# Binder substitutions against a DinB-like protein

The target is a DinB-like domain-containing protein from Sphingobacteriaceae.

Target sequence: MCMEISTNNIVAQVKEQLLDRFVTSGAHVDLFDAIHGLSWEQAGQKNETFPYNIWQLTEHIRISQFDILEFCRNPSYRSPDWPSGYWPKQSSPKNSLEWKQTQDKIREDHQAFIELIRESMEIFKRFDHGTGQSVFNEALLILDHNAYHVGQIVLIRKVNGWWH

Starting minibinder: SELERLAQRVERLWERAGARIAAAIGMDEELAMVRYKLRRGNGSEKSLEGFAEFLDRFEAALEEYEAAQ

Computed backbone of the complex, before any changes:
């Protein structure tokens, strides 16, 4: 028996696969696997070989994900100043609480974006307040940008002997 | 406008360099982000200054790369 695939079935399948990528890892570790078991001191440790430490990269991911999320759901949202507004002002977390807060905020915003995808009836529809962006494009940007910087985080851990 | 001028500039630089050369120079992620943000257009005046400064640095690096070929 041959079943015809409608446009609505295709969109639903794409949404399901997109959501799967947000909920589970793809072929590579995700951010939380990459930072698992790090203390706040390790996350904030300087290494002269790299321009950023793990906390700065993790904060950059947090700020960028929030920026993308708010652009999608708030037509009046204005982005931070680039480049400085996309990086933390300080070089390390103050304590374990701040390191935890960075991680918690990423989780919250990540879940909020998952909910945005689920609630979107037209993931390919371009935002009226954008210049061609849609929920689909912005979701791919989050996945792409996170994977790029997660690769840097893993490398820093390997160089320091923290990757087992 | 300044936004439009910078957006046209980044597209010309992107076409000239491509992803491979931008990566060889070590500026591919920043170039991609600047391109995206100029297209989005919701940045501040300070962001426009930052984009202009970045594009100046990128063009200089690209010229050096091309001269070494």
């Amino acid at each position: 028996m041959c079943m015809e695939i409608s446009t609505n079935n295709i969109v639903a399948q794409v949404k399901e696969q997109l959501l799967d990528r947000f909920v589970t890892s793809g072929a590579h570790v995700d951010l939380f696997d990459a930072i698992h078991g790090l203390s706040w001191e390790q996350a904030g440790q300087k290494n002269e070989t790299f321009p950023y430490n793990i906390w700065q990269l993790t904060e950059h991911i947090r700020i960028s994900q929030f920026d993308i999320l708010e652009f999608c759901r708030n037509p009046s949202y204005r982005s931070p100043d680039w480049p400085s507004g996309y990086w933390p002002k300080q070089s390390s977390p103050k304590n374990s609480l701040e390191w935890k807060q960075t991680q918690d905020k990423i989780r919250e915003d990540h879940q909020a974006f998952i909910e945005l995808i689920r609630e979107s009836m037209e993931i390919f529809k371009r935002f009226d307040h954008g210049t061609g962006q849609s929920v689909f494009n912005e979701a791919l940007l989050i996945l792409d940008h996170n994977a790029y910087h997660v690769g840097q985080i893993v490398l820093i851990r390997k160089v320091n002997g923290w990757w087992h | 406008s300044e936004l439009e001028r910078l957006a046209q500039r980044v597209e010309r630089l992107w076409e000239r360099a491509g992803a491979r050369i931008a990566a060889a120079i070590g500026m591919d992620e920043e170039l991609a982000m600047v391109r995206y943000k100029l297209r989005r257009g919701n940045g501040s005046e300070k962001s426009l200054e930052g984009f202009a400064e970045f594009l100046d640095r990128f063009e200089a690096a690209l010229e050096e790369y091309e001269a070494a070929q």

All structures and binding effects here are computed predictions, and none is an experimental measurement.

## 1. E29H

In the starting binder, our first reference, E29 on helix 3 hydrogen-bonds to target H145 and rests against Y148 and H149. E29H leaves the predicted hold on the target tighter, and this mutant becomes the reference. Histidine keeps the packing and bonds to target H149, suggesting that this aromatic patch prefers a ring to a carboxylate.

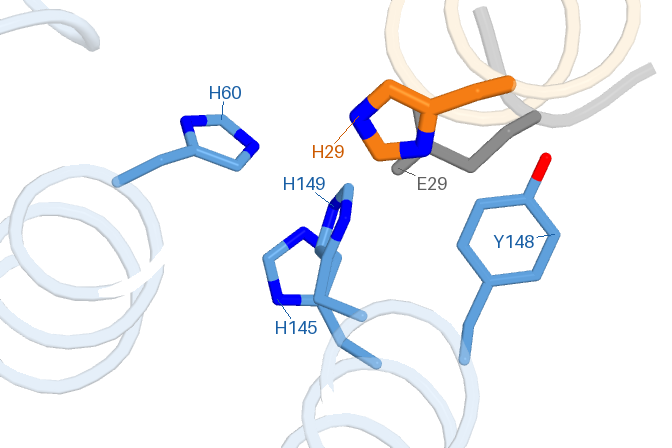
E29H beside target H60, H145, Y148 and H149, with the old side chain gray, the new one orange and target residues blue. In every panel, a dashed line is a polar contact in that particular model; a bond that most other predictions lack is treated as absent in the text.

## 2. M33Q and Y36Q

On helix 3, M33 grazes target W82 and H145, while Y36 lies against target E138 and L141, hydrogen-bonding to the former. If we introduce both substitutions, we see tighter predicted binding, so both join the reference. Q33 makes only glancing contacts, Q36 retains just target L141, and binder K37 trades its bond to target Y86 for more packing against W82. These contacts do not readily explain the gain, and neither substitution can be credited alone.

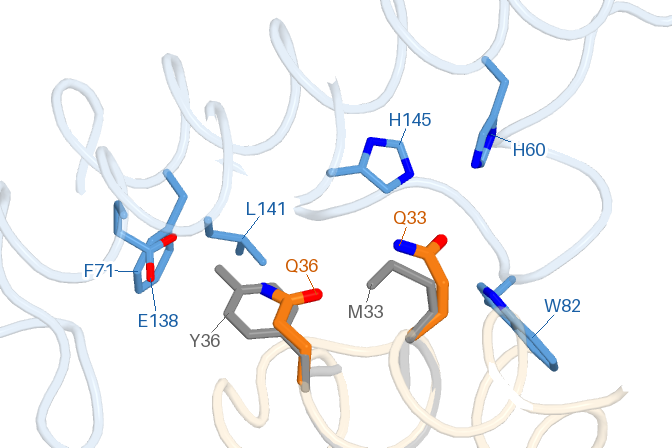
M33Q and Y36Q with target W82, E138, L141 and H145.

## 3. H29D

Binder H29 now hydrogen-bonds to target H60 and H149 and leans against Y148 and H149. Comparing H29D with the reference, the predicted advantage goes to the reference. Aspartate touches only target Y148, probably being too short to span the patch.

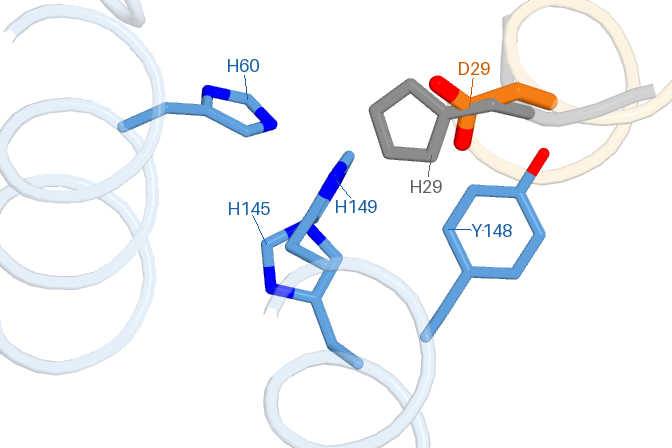
H29D with target H60, H145, Y148 and H149.

## 4. Q36M and F51K

Binder Q36 contacts target L141, and F51 on helix 4 sits against target W82. Our model suggests that these substitutions greatly hinder recognition, so neither is kept. The mutant cannot be placed reliably on the target. Putting a charge into an aromatic contact is a plausible cause, but Q36M may contribute.

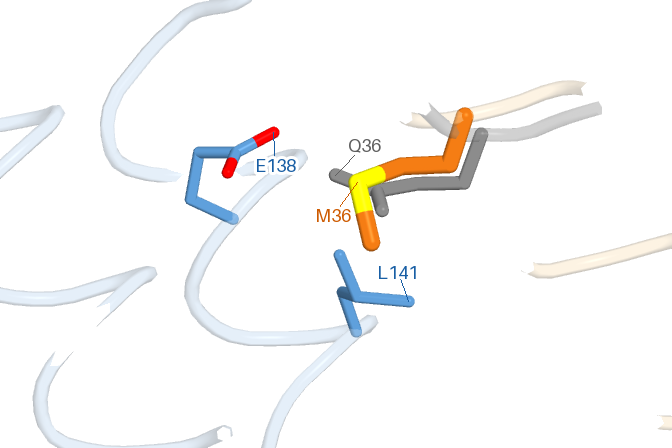
Q36M with target E138 and L141.

## 5. Q33A and S47E

Binder Q33 brushes target H60, W82 and H145, while S47 on helix 4 hydrogen-bonds to the backbone of target W82. By the model's reckoning, this mutant binds far more weakly than the reference. No dependable complex emerges. Losing the serine's bond may matter, although the pair does not separate the two effects.

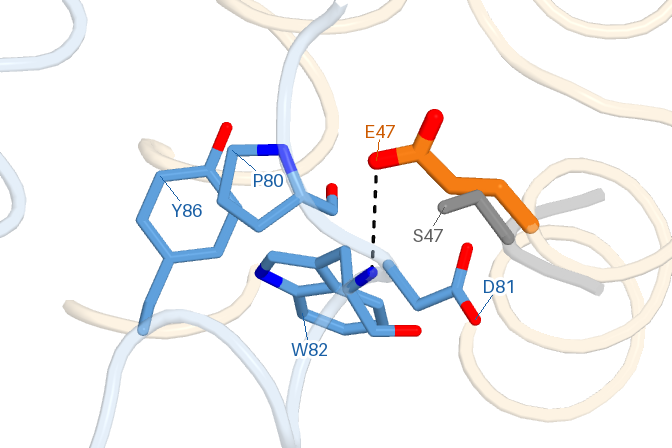
S47E with target P80, D81, W82 and Y86.

## 6. F54H

F54, on binder helix 4, also presses against target W82. F54H leaves the predicted hold looser, so phenylalanine stays. Histidine still meets target W82, as binder Q33 now does, but binder N42 loses its bond to target S79. A smaller, more polar ring probably covers the tryptophan less well.

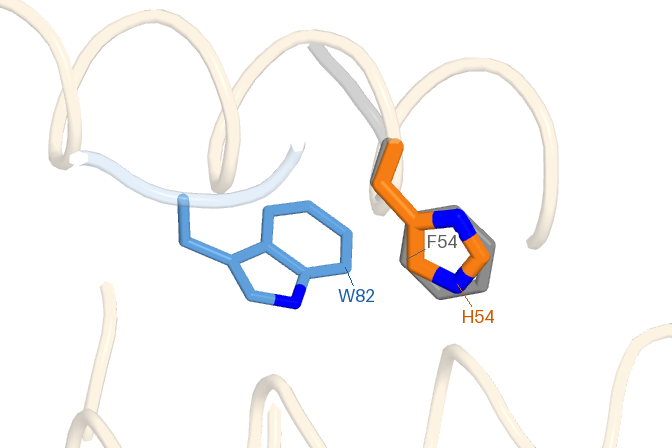
F54H with target W82.

## 7. F54I

Here isoleucine replaces the same phenylalanine beside target W82. With F54I, we see much looser predicted binding than with the reference. Binder I54 and Q33 both touch that tryptophan, so contact alone does not explain the drop. Together with F54H, this suggests a need for a side chain both aromatic and nonpolar.

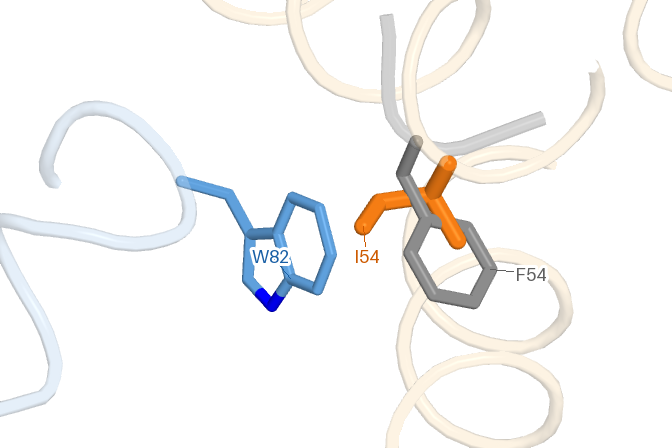
F54I with target W82.

## 8. H29Y

Tyrosine replaces binder H29, which engages target H60, Y148 and H149. Against the reference, predicted binding is roughly a tie, and histidine stays. Y29 keeps the packing and hydrogen-bonds to target H60, H145 and H149. Binder N42 and S47 gain bonds to the target backbone, while binder D28 loses one to target Y148. Either polar ring seems to suit this patch, and extra hydrogen bonds need not bring a gain.

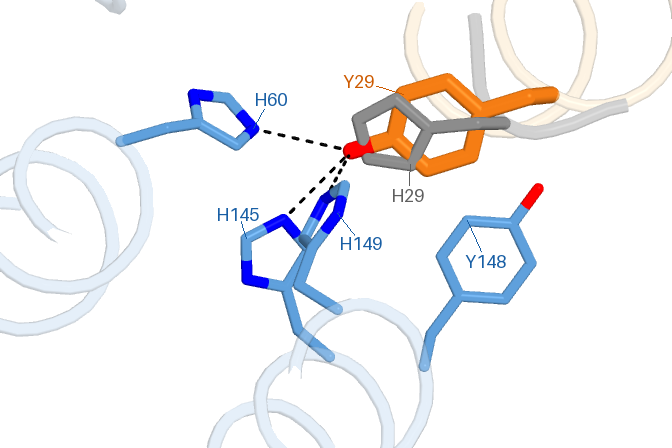
H29Y with target H60, H145, Y148 and H149.

## 9. R40D

R40 on binder helix 3 forms salt bridges with target D67 and E138, lies against F71 and hydrogen-bonds to S79. Our model suggests that R40D severely hinders recognition, so arginine stays. Aspartate still touches target F71 and bonds to Q133, but sits close to both acids. Attraction has probably become repulsion.

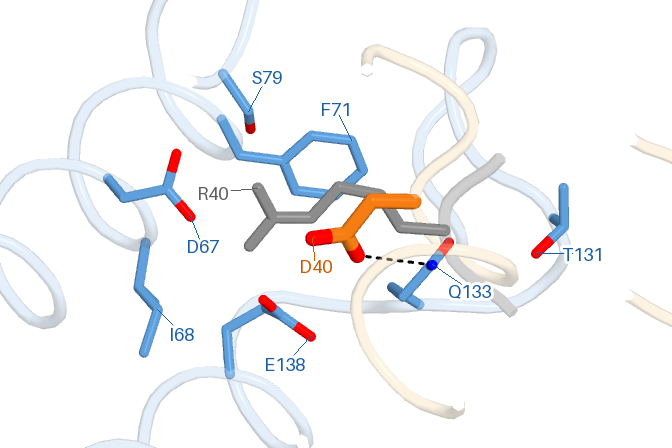
R40D with target D67, F71, S79, Q133 and E138.

## 10. R40E and F51W

Binder R40 bridges target D67 and E138, and binder F51 flanks target W82. By the model's reckoning, the double mutant is a far weaker binder than the reference. Its placement is too uncertain to assign contacts. Charge repulsion would fit the R40D result, though the bulkier tryptophan could also interfere.

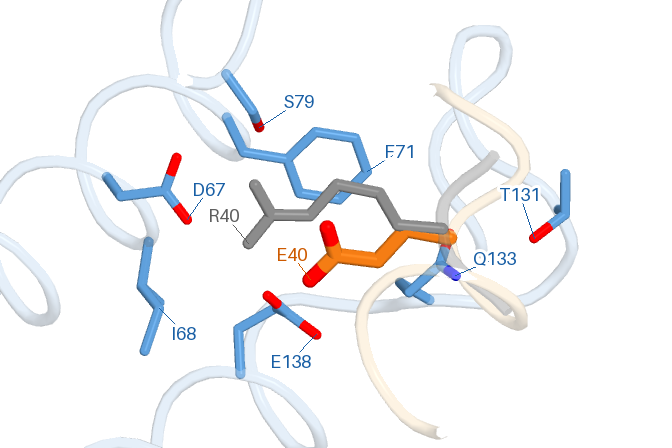
R40E, laid onto the reference's pose, with target D67, F71, S79 and E138.

## 11. D28V and R40Y

D28 on binder helix 3 hydrogen-bonds to target Y148, while R40 pairs with the target's acids. These substitutions leave the predicted hold looser, and neither is kept. Valine makes no lasting contact. Tyrosine nestles against target F71, Q133 and E138 and bonds to E138, which may not make up for the salt bridges. Losing the D28 bond could also count.

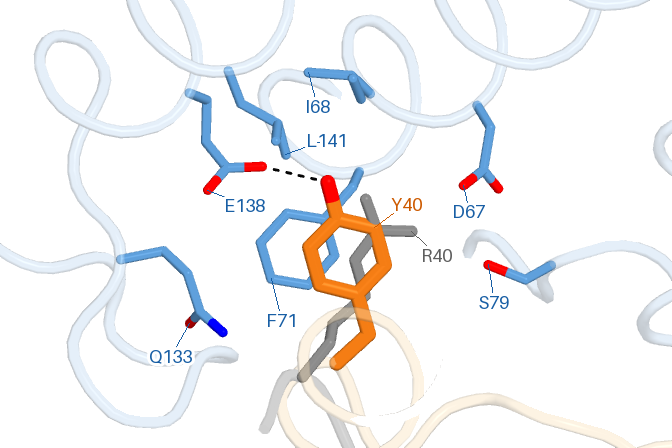
R40Y with target D67, F71, Q133 and E138.

## 12. E30D

E30 on binder helix 3 rests against target W82. If we introduce E30D, we see tighter predicted binding, and this mutant becomes the reference. Aspartate keeps the same charge and the same partner, so the contacts leave the gain unexplained. A shorter side chain may simply have less flexibility to lose on binding.

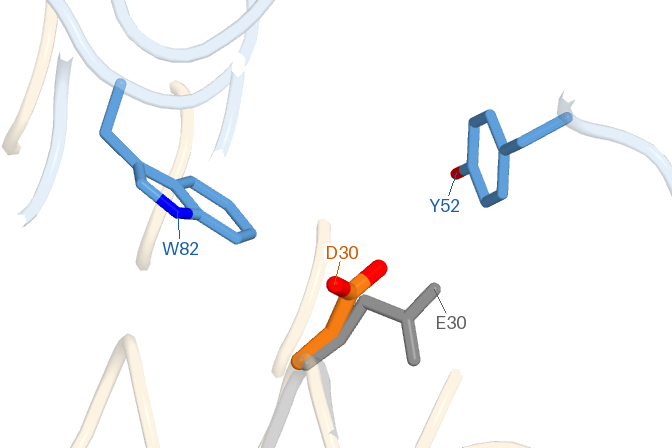
E30D with target Y52 and W82.

## 13. V34G

V34, one turn further along helix 3, also contacts target W82. Between V34G and the reference, the predicted advantage lies heavily with the reference. Glycine scarcely reaches the tryptophan, and binder K37 loses it too, although binder Q33 gains a bond to target S64. Removing the side chain probably leaves a gap and may destabilize the helix.

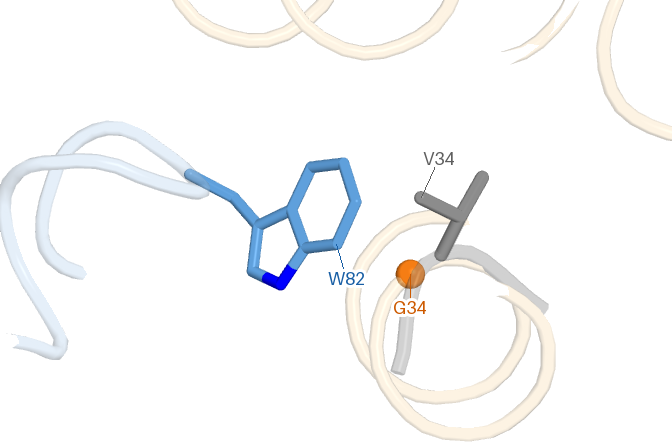
V34G with target W82.

## 14. K37L and G43V

K37 on binder helix 3 forms a salt bridge with target D67 and lies against W82 and Y86. G43, in the following binder loop, has no persistent target contact. Our model suggests that the pair enhances recognition, and both substitutions join the reference.

Leucine gives up the salt bridge but keeps both aromatic partners, and binder Q33 now settles against them too. V43 still makes no stable contact. Better nonpolar packing may outweigh the lost charge pair, but an effect of valine on the loop cannot be excluded.

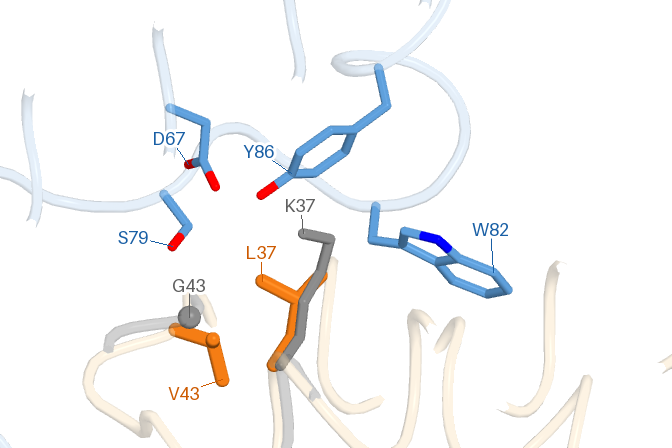
K37L and G43V with target D67, S79, W82 and Y86.

## 15. D28M and R40F

Binder D28 bonds to target Y148, and binder R40 engages target D67, F71, S79 and E138. By the model's reckoning, this mutant binds far more weakly than the reference. Methionine finds no regular partner, and phenylalanine retains only target F71. The lost polar interactions are the likely cause, though we cannot divide the cost between the positions.

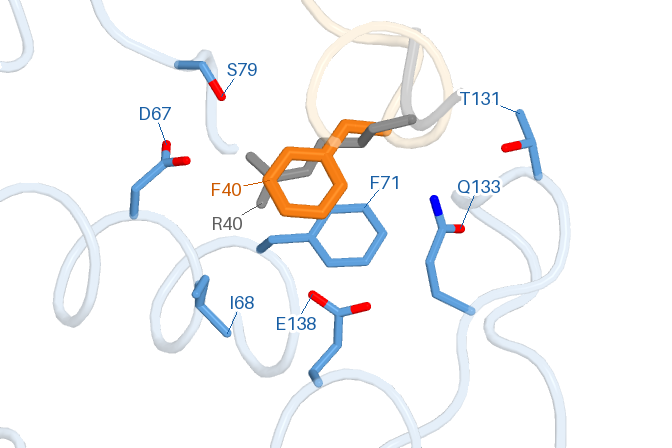
R40F with target D67, F71, S79 and E138.

## 16. S47E

Binder S47, which bonds to the backbone of target W82, now changes alone. S47E leaves the predicted hold much looser, so serine stays. Glutamate loses that bond and lies against target D81. Binder S44 also loses its bond to D81, and binder R40 its salt bridge to target E138, while binder R39 gains a backbone bond to target Q133. A longer, acidic side chain probably fits poorly beside the target's aspartate, which could also account for mutant 5.

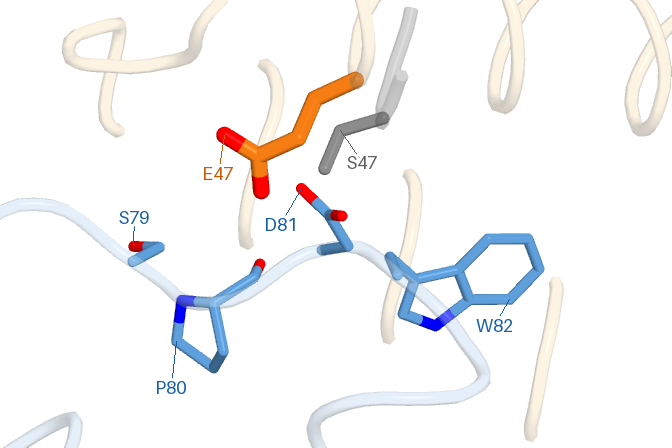
S47E with target S79, P80, D81 and W82.

## What this target wants from a binder

The best design overall is mutant 14, carrying E29H, E30D, M33Q, Y36Q, K37L and G43V. It is predicted to bind far better than the start, with a confidently modelled interface.

Final sequence: SELERLAQRVERLWERAGARIAAAIGMDHDLAQVRQLLRRGNVSEKSLEGFAEFLDRFEAALEEYEAAQ

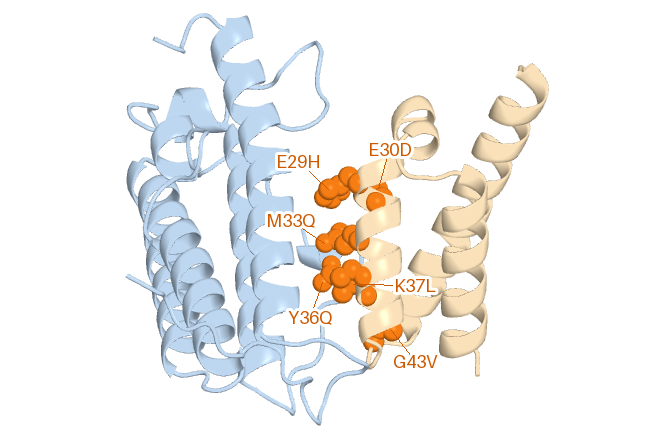
The whole final complex, with the target pale blue, the binder pale orange and side chains that differ from the start as orange spheres.

The predictions favor surrounding target W82 with nonpolar binder side chains: V34, L37, F51 and F54. Single substitutions support V34 and F54, whereas the evidence for L37 and F51 comes from pairs, as it does for Q33, Q36 and V43. Beside this cluster, aspartate is preferred to glutamate at binder position 30.

They also favor arginine at binder position 40 to bridge target D67 and E138, serine at 47 to bond to the target backbone, and histidine or tyrosine at 29 against target H60, H145, Y148 and H149. They argue against acids at binder positions 29, 40 and 47, glycine at 34, and histidine or isoleucine at 54.